User: The target is Gp74 from Klumppvirus.

Target sequence: MMTYKEYEIMQINMLANLPYTRIRHINKSHSENKSHLCVNCGAELTKFYYSTASYKVNIPFKIVYTDTFLYLAVCSDTKGCYQRYCERIDNNVNG

Starting nanobody: EVQLVESGGGLVQAGGSLRLFCAASGFTVSNSSMAWLRQAPGKRREWVALIYINGRTDYADSVKDRFTISRDNAKNTVSLQMNSLKPEDTAIYFCARFSIIRGPLWGQGTQVTVSS

Computed backbone of the complex, before any changes:
């Protein structure tokens, strides 16, 4: 099982090796108008609220804008991200 | 060793369909976010479809409702079903893995040519 320290180092290396033009940091006070999922752990970073017909930030995250027009969202909280990732890997091993 | 190999490309008439396959070895496709990208002659490589580790999907606007990304955990493959193909879909299609464990990984690509 990958340790948290290994997970953190690999996330840093992944971001360092992506060809990107900009990183945008999103916290809970921000408004976002679309669904975002973490590319590493799969967490729902924003949730849709029917009462306002809008999305709110559930988990703080970073948006990485790449040169391929793909943008990637990753959790800002690497520890929580690691825990969710580990839970999902355990499920995949069992499934 | 870790490898992605795309297949299923070919020549098809406009309005037709193709299914692309991406075979992965050395890692489990369901443990990573996987993507399809494409590059037309003289253009920048652009993303097409993304499947997240939890199974949710996302698509570029230009292919939404025509293309479907999916994965087969038993065969350790990712697929791209392409329907209602247009000449502008002509490109080399690449499978990619976005994994925190090993960084981005690309296949060699498969050619799709859509004739009118």
């Amino acid at each position: 099982m990958m340790t948290y320290k290994e997970y953190e180092i690999m996330q840093i290396n992944m971001l360092a090796n992506l060809p990107y033009t900009r990183i945008r940091h999103i916290n809970k006070s921000h408004s976002e108008n679309k669904s975002h999922l973490c590319v590493n752990c799969g967490a729902e970073l924003t949730k849709f609220y029917y009462s306002t017909a809008s999305y709110k930030v559930n988990i703080p995250f970073k948006i990485v804008y790449t040169d391929t027009f793909l943008y990637l969202a990753v959790c800002s909280d690497t520890k929580g991200c690691y825990q969710r990732y580990c839970e999902r890997i355990d499920n995949n091993v069992n499934g | 060793e870790v490898q992605l190999v795309e297949s299923g490309g070919g020549l098809v008439q406009a309005g037709g369909s193709l299914r692309l396959f991406c075979a992965a070895s050395g890692f489990t496709v369901s443990n990573s976010s996987m993507a399809w990208l494409r590059q037309a002659p003289g253009k920048r490589r652009e993303w097409v479809a993304l499947i997240y580790i939890n199974g949710r999907t996302d698509y570029a606007d230009s292919v939404k409702d025509r293309f479907t990304i999916s994965r087969d955990n038993a065969k350790n493959t990712v697929s791209l079903q392409m329907n209602s193909l247009k000449p502008e879909d002509t490109a080399i299609y690449f499978c990619a893995r976005f994994s925190i464990i090993r960084g981005p990984l690309w296949g060699q690509g498969t050619q799709v040519t859509v004739s009118s």

All structures and binding changes here are computed predictions, with no laboratory measurement behind them.

Numbering the nanobody sequentially, what happens in the first trial, p.Tyr52Trp with p.Ile100Arg?

Reply: The pair is predicted to impair binding severely, so the starting design remains the parent. In it, Tyr52 of CDR2 lies against target Leu37 and Val39, and Ile100 of CDR3 against target Tyr7, Met10, Gln11 and Asn40. The variant has no reliable modelled position on the target. A larger ring or a charge in a partly greasy site could be responsible.

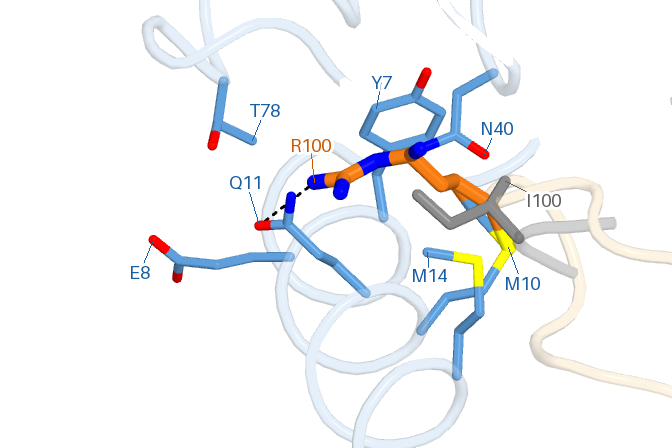
The p.Ile100Arg swap near target Tyr7, Met10, Gln11 and Asn40, with the old side chain gray, the new one orange and target residues blue. Throughout, dashed lines are the polar contacts of just the one model drawn; a bond that most other predictions lack is treated as absent in the text.

User: What about p.Ile101Val with p.Leu105Tyr, both in CDR3?

Reply: The predicted effect is strongly positive, and this becomes the parent. Ile101 touched target Met2 and Tyr85, whereas Val101 meets Glu6 and hydrogen-bonds through its backbone to Asn13. Tyr105 reaches target Asn17 and Leu18, where leucine had no lasting contact. The nanobody also shifts: its Tyr52 gains target Cys38 and its Phe98 gains Val39, while its Ile100 leaves Tyr7 and Met10. The new seating may matter as much as either side chain.

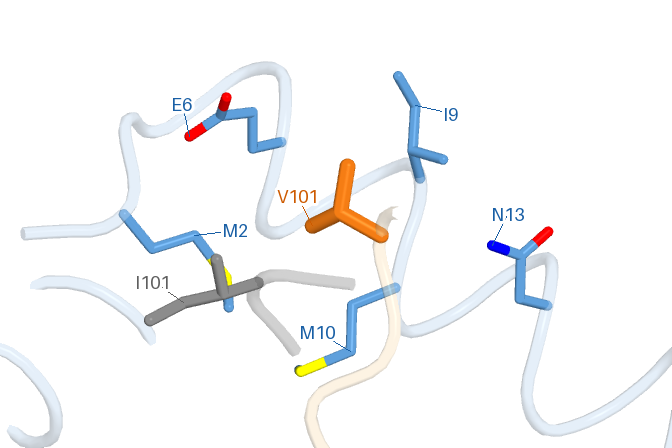
The p.Ile101Val swap near target Met2, Glu6 and Asn13, with the old binder laid onto the new pose.

User: And p.Phe98Lys?

Reply: It is predicted to impair binding sharply and is dropped. The CDR3 ring of Phe98 sits among target Met14, Val39, Phe69 and Leu72, and with lysine no dependable complex emerges. These nonpolar neighbors probably cannot compensate for burying a charge.

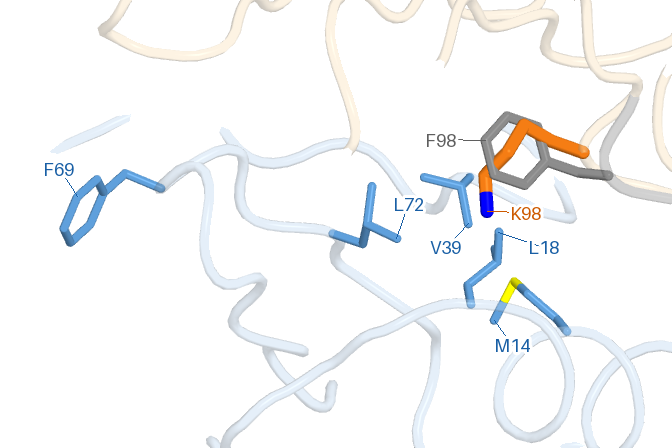
The p.Phe98Lys swap near target Met14, Val39, Phe69 and Leu72.

User: How does p.Tyr105Ser fare?

Reply: The predicted effect is strongly negative, so Tyr105 stays. Serine does not keep the ring's contacts with target Asn17 and Leu18. The nanobody moves too, its Tyr52 losing target Cys38 and its Ile53 losing Tyr85. A larger side chain here may help hold the seating.

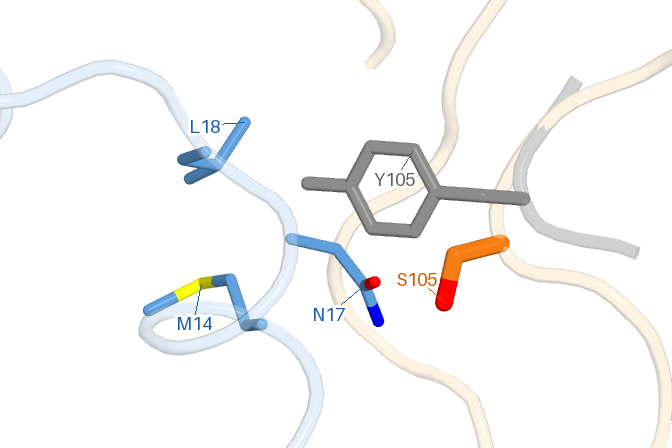
The p.Tyr105Ser swap beside target Met14, Asn17 and Leu18.

User: What does p.Ser99Leu do?

Reply: It is predicted to improve binding and joins the parent. In CDR3, Ser99 touched only target Met10, while leucine also reaches Tyr7, Asn40 and Tyr85. Framework Glu46 picks up target Phe69 as well. Leucine plausibly fills a largely hydrophobic space that serine left open.

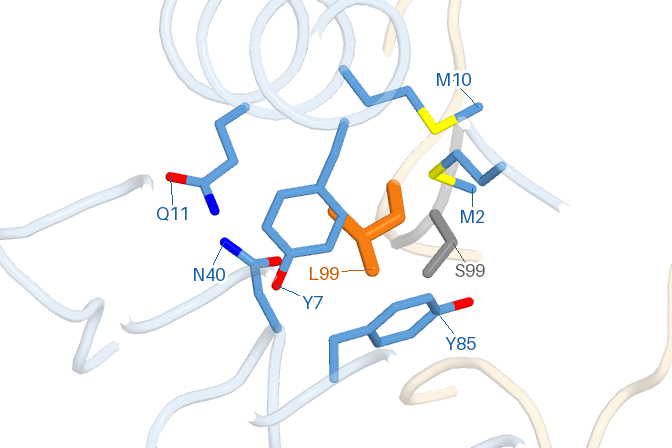
The p.Ser99Leu swap among target Tyr7, Met10, Asn40 and Tyr85.

User: Next is p.Val101Gln with p.Pro104Trp.

Reply: Together they are predicted to impair binding, and neither is kept. Gln101 still touches target Met10 but lacks valine's backbone hydrogen bond to Asn13. Trp104 reaches target Leu70, where proline had no stable partner, yet binder Leu99 loses Met10 and binder Asn31 loses its backbone bond to Tyr85. The added contact apparently fails to offset the losses, though the swaps cannot be judged separately.

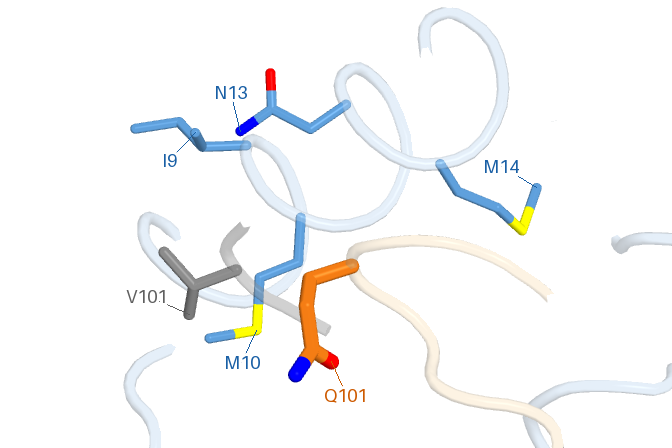
The p.Val101Gln swap near target Met10 and Asn13.

User: And p.Tyr52Asp with p.Leu99Val?

Reply: A large negative effect is predicted, leaving the parent as it is. Tyr52 covered target Leu37, Cys38 and Val39, and Leu99 reached Tyr7, Met10, Asn40 and Tyr85. The variant's placement is too uncertain to read contacts from. Aspartate brings charge to a nonpolar surface and valine has less reach, so either could contribute.

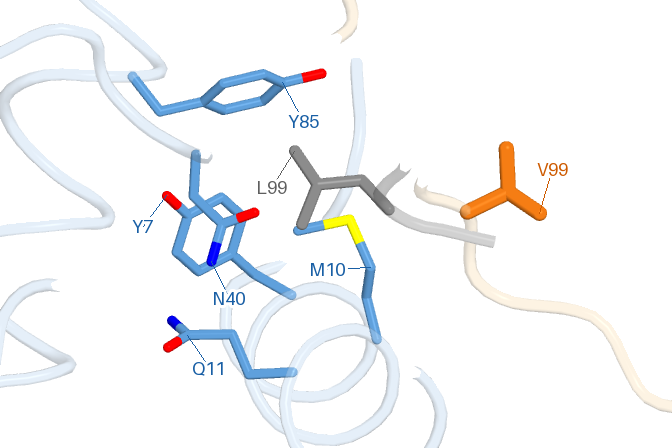
The p.Leu99Val swap near target Tyr7, Met10, Asn40 and Tyr85.

User: What follows from p.Arg56Phe with p.Arg102Thr?

Reply: Predicted binding is essentially unchanged, and the parent stays. Arg56 in CDR2 hydrogen-bonded to target Ser35, formed a salt bridge with Glu44 and rested on Leu37. Phenylalanine keeps only the Leu37 contact. Position 102 has no regular partner either way. Framework Arg44 gains a salt bridge to target Asp67, so Arg56's polar bonds may be dispensable or simply compensated.

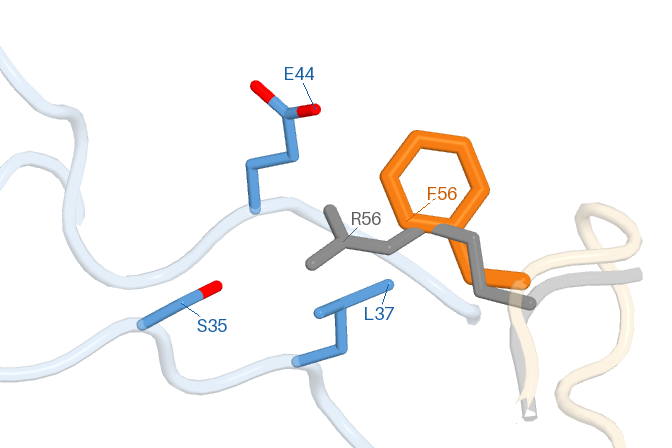
The p.Arg56Phe swap beside target Ser35, Leu37 and Glu44.

User: What about p.Phe98Asp?

Reply: This swap is predicted to impair binding greatly and is discarded. Aspartate gives up the ring's contacts with target Met14, Val39 and Leu72 and only grazes Met10. The nanobody shifts, and its Ser30 and Asn31 lose backbone bonds to target Asn92 and Tyr85. This hydrophobic patch seems to suit neither charge.

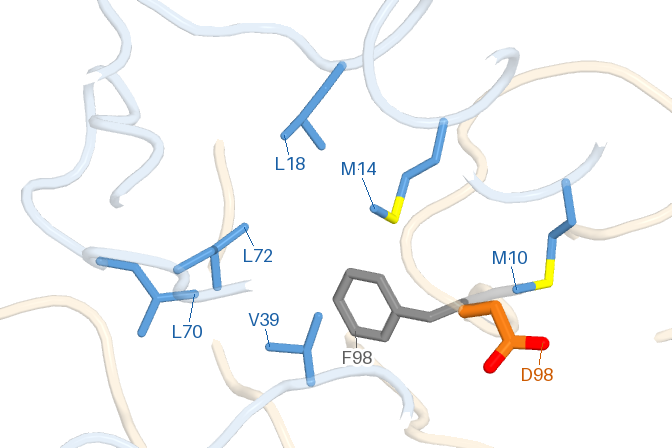
The p.Phe98Asp swap near target Met10, Met14, Val39 and Leu72.

User: How do p.Ser30Lys and p.Leu99Phe do together?

Reply: The predicted effect is about neutral, so neither is adopted. In CDR1, Lys30 leans on target Asn92 in place of serine's backbone hydrogen bond. Phe99 retains leucine's contacts with target Tyr7, Met10 and Tyr85, but not Asn40. That site appears able to take another large hydrophobic side chain.

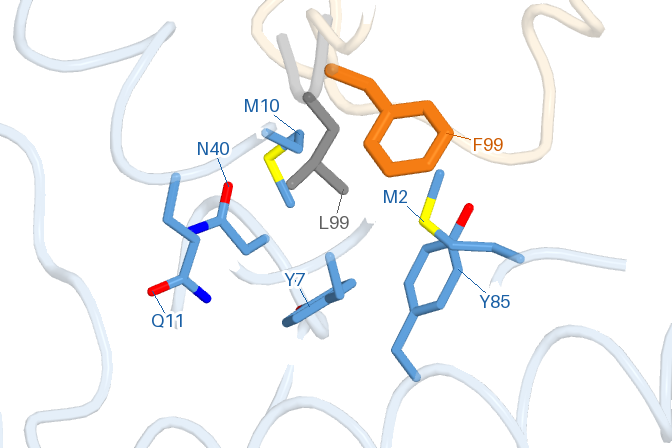
The p.Leu99Phe swap among target Tyr7, Met10, Asn40 and Tyr85.

User: And p.Phe98Leu?

Reply: The predicted effect is negative, and Phe98 stays. Leucine holds on to target Val39 but misses Met14 and Leu72, and neighboring binder Leu99 loses target Tyr7. It costs less than either charged residue, which suggests that hydrophobicity helps but the ring's breadth is needed to span the patch.

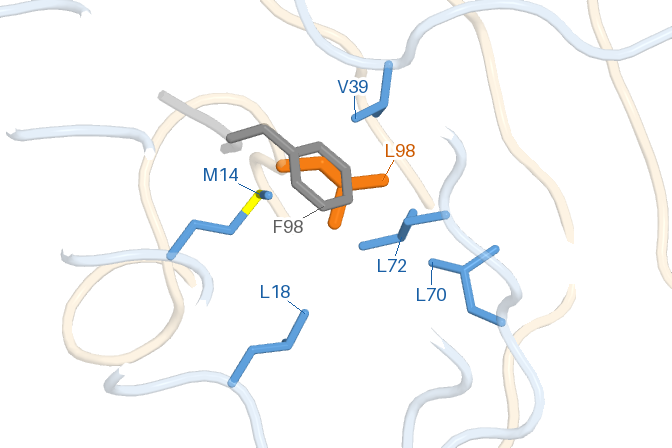
The p.Phe98Leu swap near target Met14, Val39 and Leu72.

User: What happens with p.Ser33Trp and p.Phe98Val?

Reply: Binding is predicted to be heavily impaired, and both are dropped. Ser33 in CDR1 touched target Val39 and hydrogen-bonded to its backbone, while Phe98 bridged Met14, Val39 and Leu72. No trustworthy arrangement is found for the variant. Tryptophan may crowd the first site, and valine may underfill the second.

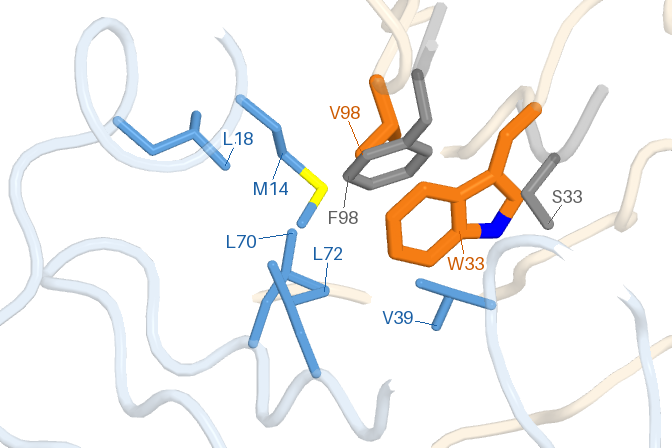
The p.Phe98Val and p.Ser33Trp swaps near target Met14, Val39 and Leu72.

User: What about p.Ala35Leu with p.Tyr105Leu?

Reply: The pair is predicted to improve binding and makes the new parent. Leu35 in CDR1 reaches target Leu70, which alanine did not. Tyr105 no longer had a consistent contact in the outgoing parent, whereas leucine, the original residue here, now rests on target Asn17 and Leu18. Framework Arg44 also regains target Phe69. Added nonpolar packing is a likely reason, but neither swap can take sole credit.

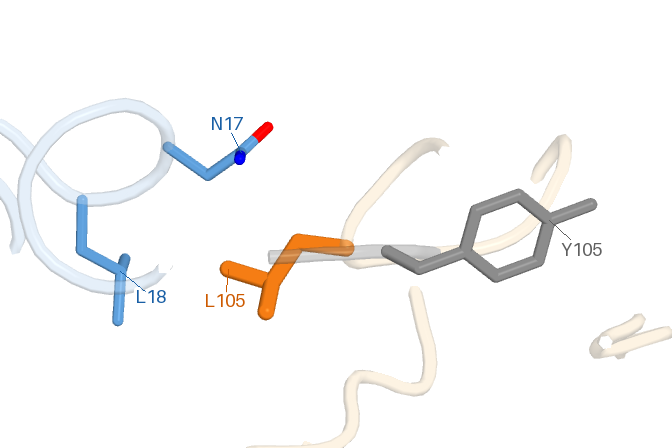
The p.Tyr105Leu swap beside target Asn17 and Leu18.

User: And p.Leu35Phe with p.Arg56Leu?

Reply: Here the predicted effect is strongly negative, so the parent stands. Binder Phe35 loses target Leu70 and merely brushes Leu18. Leu56 keeps target Leu37 but cannot hydrogen-bond to target Ser35, and binder Ser33 loses its packing against Val39. Since that hydrogen bond was lost earlier without net cost, a poorly fitting ring at 35 is a reasonable, unproven suspect.

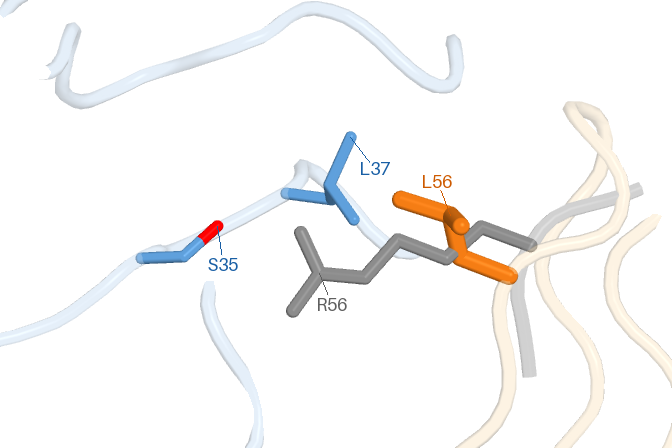
The p.Arg56Leu swap beside target Ser35 and Leu37.

User: How about p.Ile53Phe with p.Arg56Ser?

Reply: They are predicted to impair binding markedly and are not kept. In CDR2, Phe53 retains isoleucine's contacts with target Cys41, Tyr85 and Arg88 and adds Ile89. Ser56 loses the bond to target Ser35 and hardly reaches Leu37, while binder Asn31 loses its backbone bond to Tyr85. The ring may displace that region, or serine may leave Leu37 too exposed.

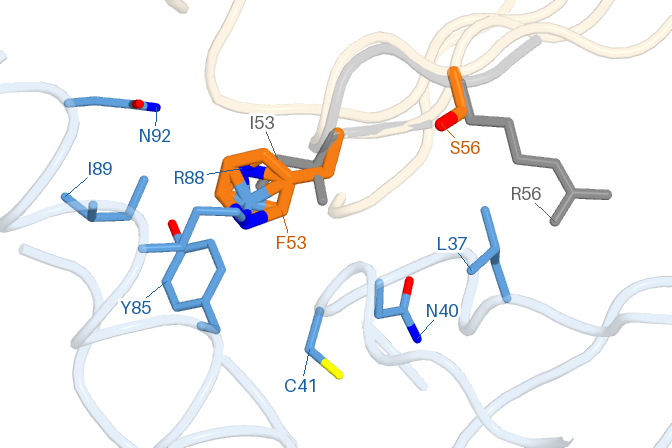
The p.Ile53Phe and p.Arg56Ser swaps near target Leu37, Cys41, Tyr85, Arg88 and Ile89.

User: What do p.Ser30Thr and p.Tyr52His do?

Reply: Their predicted effect is negative, and the parent is retained. Position 30 only skims target Asn92 with either residue. His52 still touches target Leu37 but loses Cys38 and Val39, so the smaller, more polar ring is the likelier cause.

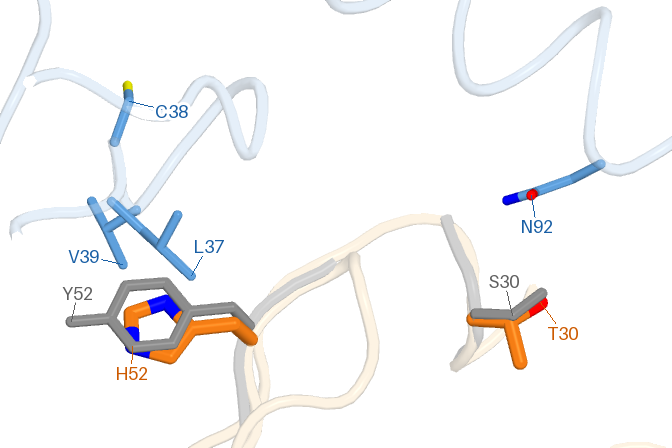
The p.Tyr52His and p.Ser30Thr swaps near target Leu37, Cys38, Val39 and Asn92.

User: And p.Val101Phe?

Reply: No appreciable change in binding is predicted, so Val101 stays. Phenylalanine preserves the backbone hydrogen bond to target Asn13 and adds packing against Glu6, Ile9 and Met10. The contacts do not explain why this brings no gain.

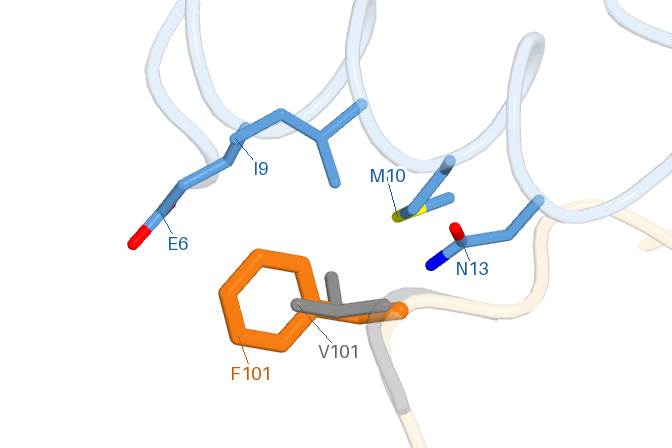
The p.Val101Phe swap near target Glu6, Ile9, Met10 and Asn13.

User: What about p.Ser33Asp with p.Gly103Phe?

Reply: The prediction is a severe impairment of binding, and neither carries forward. Ser33 was bonded to the backbone of target Val39, and Gly103 in CDR3 lay just within reach of target Asn17. The variant cannot be placed with confidence. Aspartate may be unwelcome beside Val39, or replacing glycine may strain the loop.

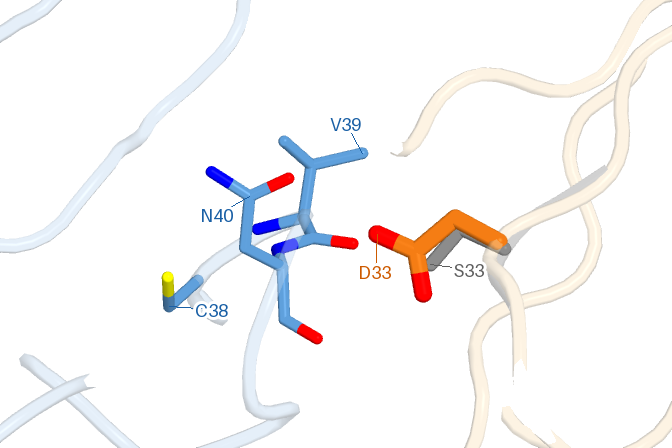
The p.Ser33Asp swap near target Cys38, Val39 and Asn40, with the variant laid onto the earlier design's pose.

User: And p.Ser33Phe with p.Arg56His?

Reply: The predicted effect is large and negative, so the parent holds. Phe33 touches target Val39 and Leu72 but forfeits serine's hydrogen bond, and His56 keeps target Leu37 without bonding to Ser35. Binder Leu35, Phe98 and Leu99 lose target Leu70, Val39 and Tyr7, respectively. The ring at 33 may be crowding its neighbors, though its effect is not isolated.

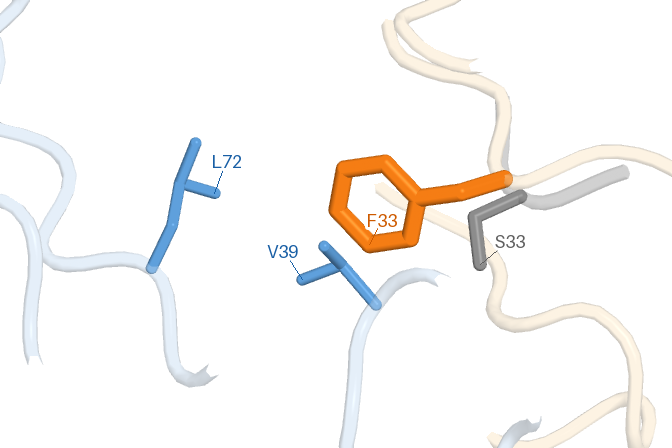
The p.Ser33Phe swap beside target Val39 and Leu72.

User: Which design comes out best, and what does this target want from a binder?

Reply: The best is the parent formed in trial 13. It differs from the start by p.Ala35Leu, p.Ser99Leu and p.Ile101Val, with position 105 back at leucine. Its predicted binding is much improved, and its interface is modelled with confidence.

Final nanobody: EVQLVESGGGLVQAGGSLRLFCAASGFTVSNSSMLWLRQAPGKRREWVALIYINGRTDYADSVKDRFTISRDNAKNTVSLQMNSLKPEDTAIYFCARFLIVRGPLWGQGTQVTVSS

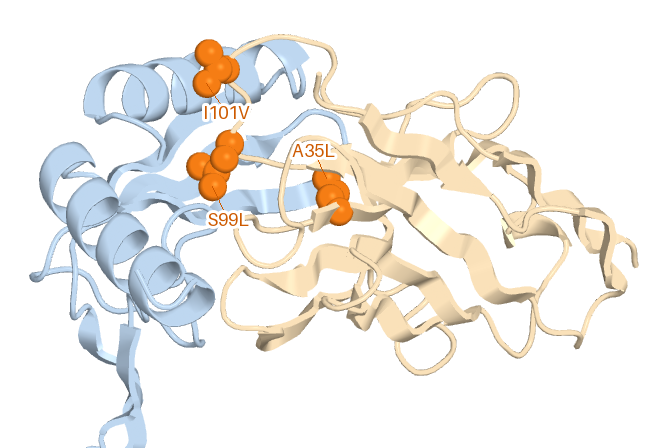
The final complex, with the target pale blue, the binder pale orange and side chains that differ from the start as orange spheres.

The predictions favor well-fitted hydrophobic side chains, above all in CDR3. Swaps made alone support phenylalanine at 98, spanning target Met14, Val39 and Leu72, and leucine at 99, against target Tyr7, Met10, Asn40 and Tyr85. Position 105 appears to need some bulk near target Asn17 and Leu18. Position 101 takes valine or phenylalanine, both keeping the backbone bond to target Asn13.

Paired swaps suggest, less firmly, a small hydrogen-bonding serine at 33 beside target Val39, leucine at 35 against target Leu70, and tyrosine at 52 over target Leu37 to Val39. They also favor keeping Ile53 near target Tyr85, and arginine or phenylalanine at 56 on target Leu37. Framework Trp47, never varied, packs and hydrogen-bonds along target Thr68 to Leu70.

The predictions argue against a charge or a smaller side chain at 98, serine at 99 or 105 and, more tentatively, bulk or charge at 33. Extra contacts alone are no guarantee, especially when a larger side chain comes with lost packing or backbone bonds elsewhere.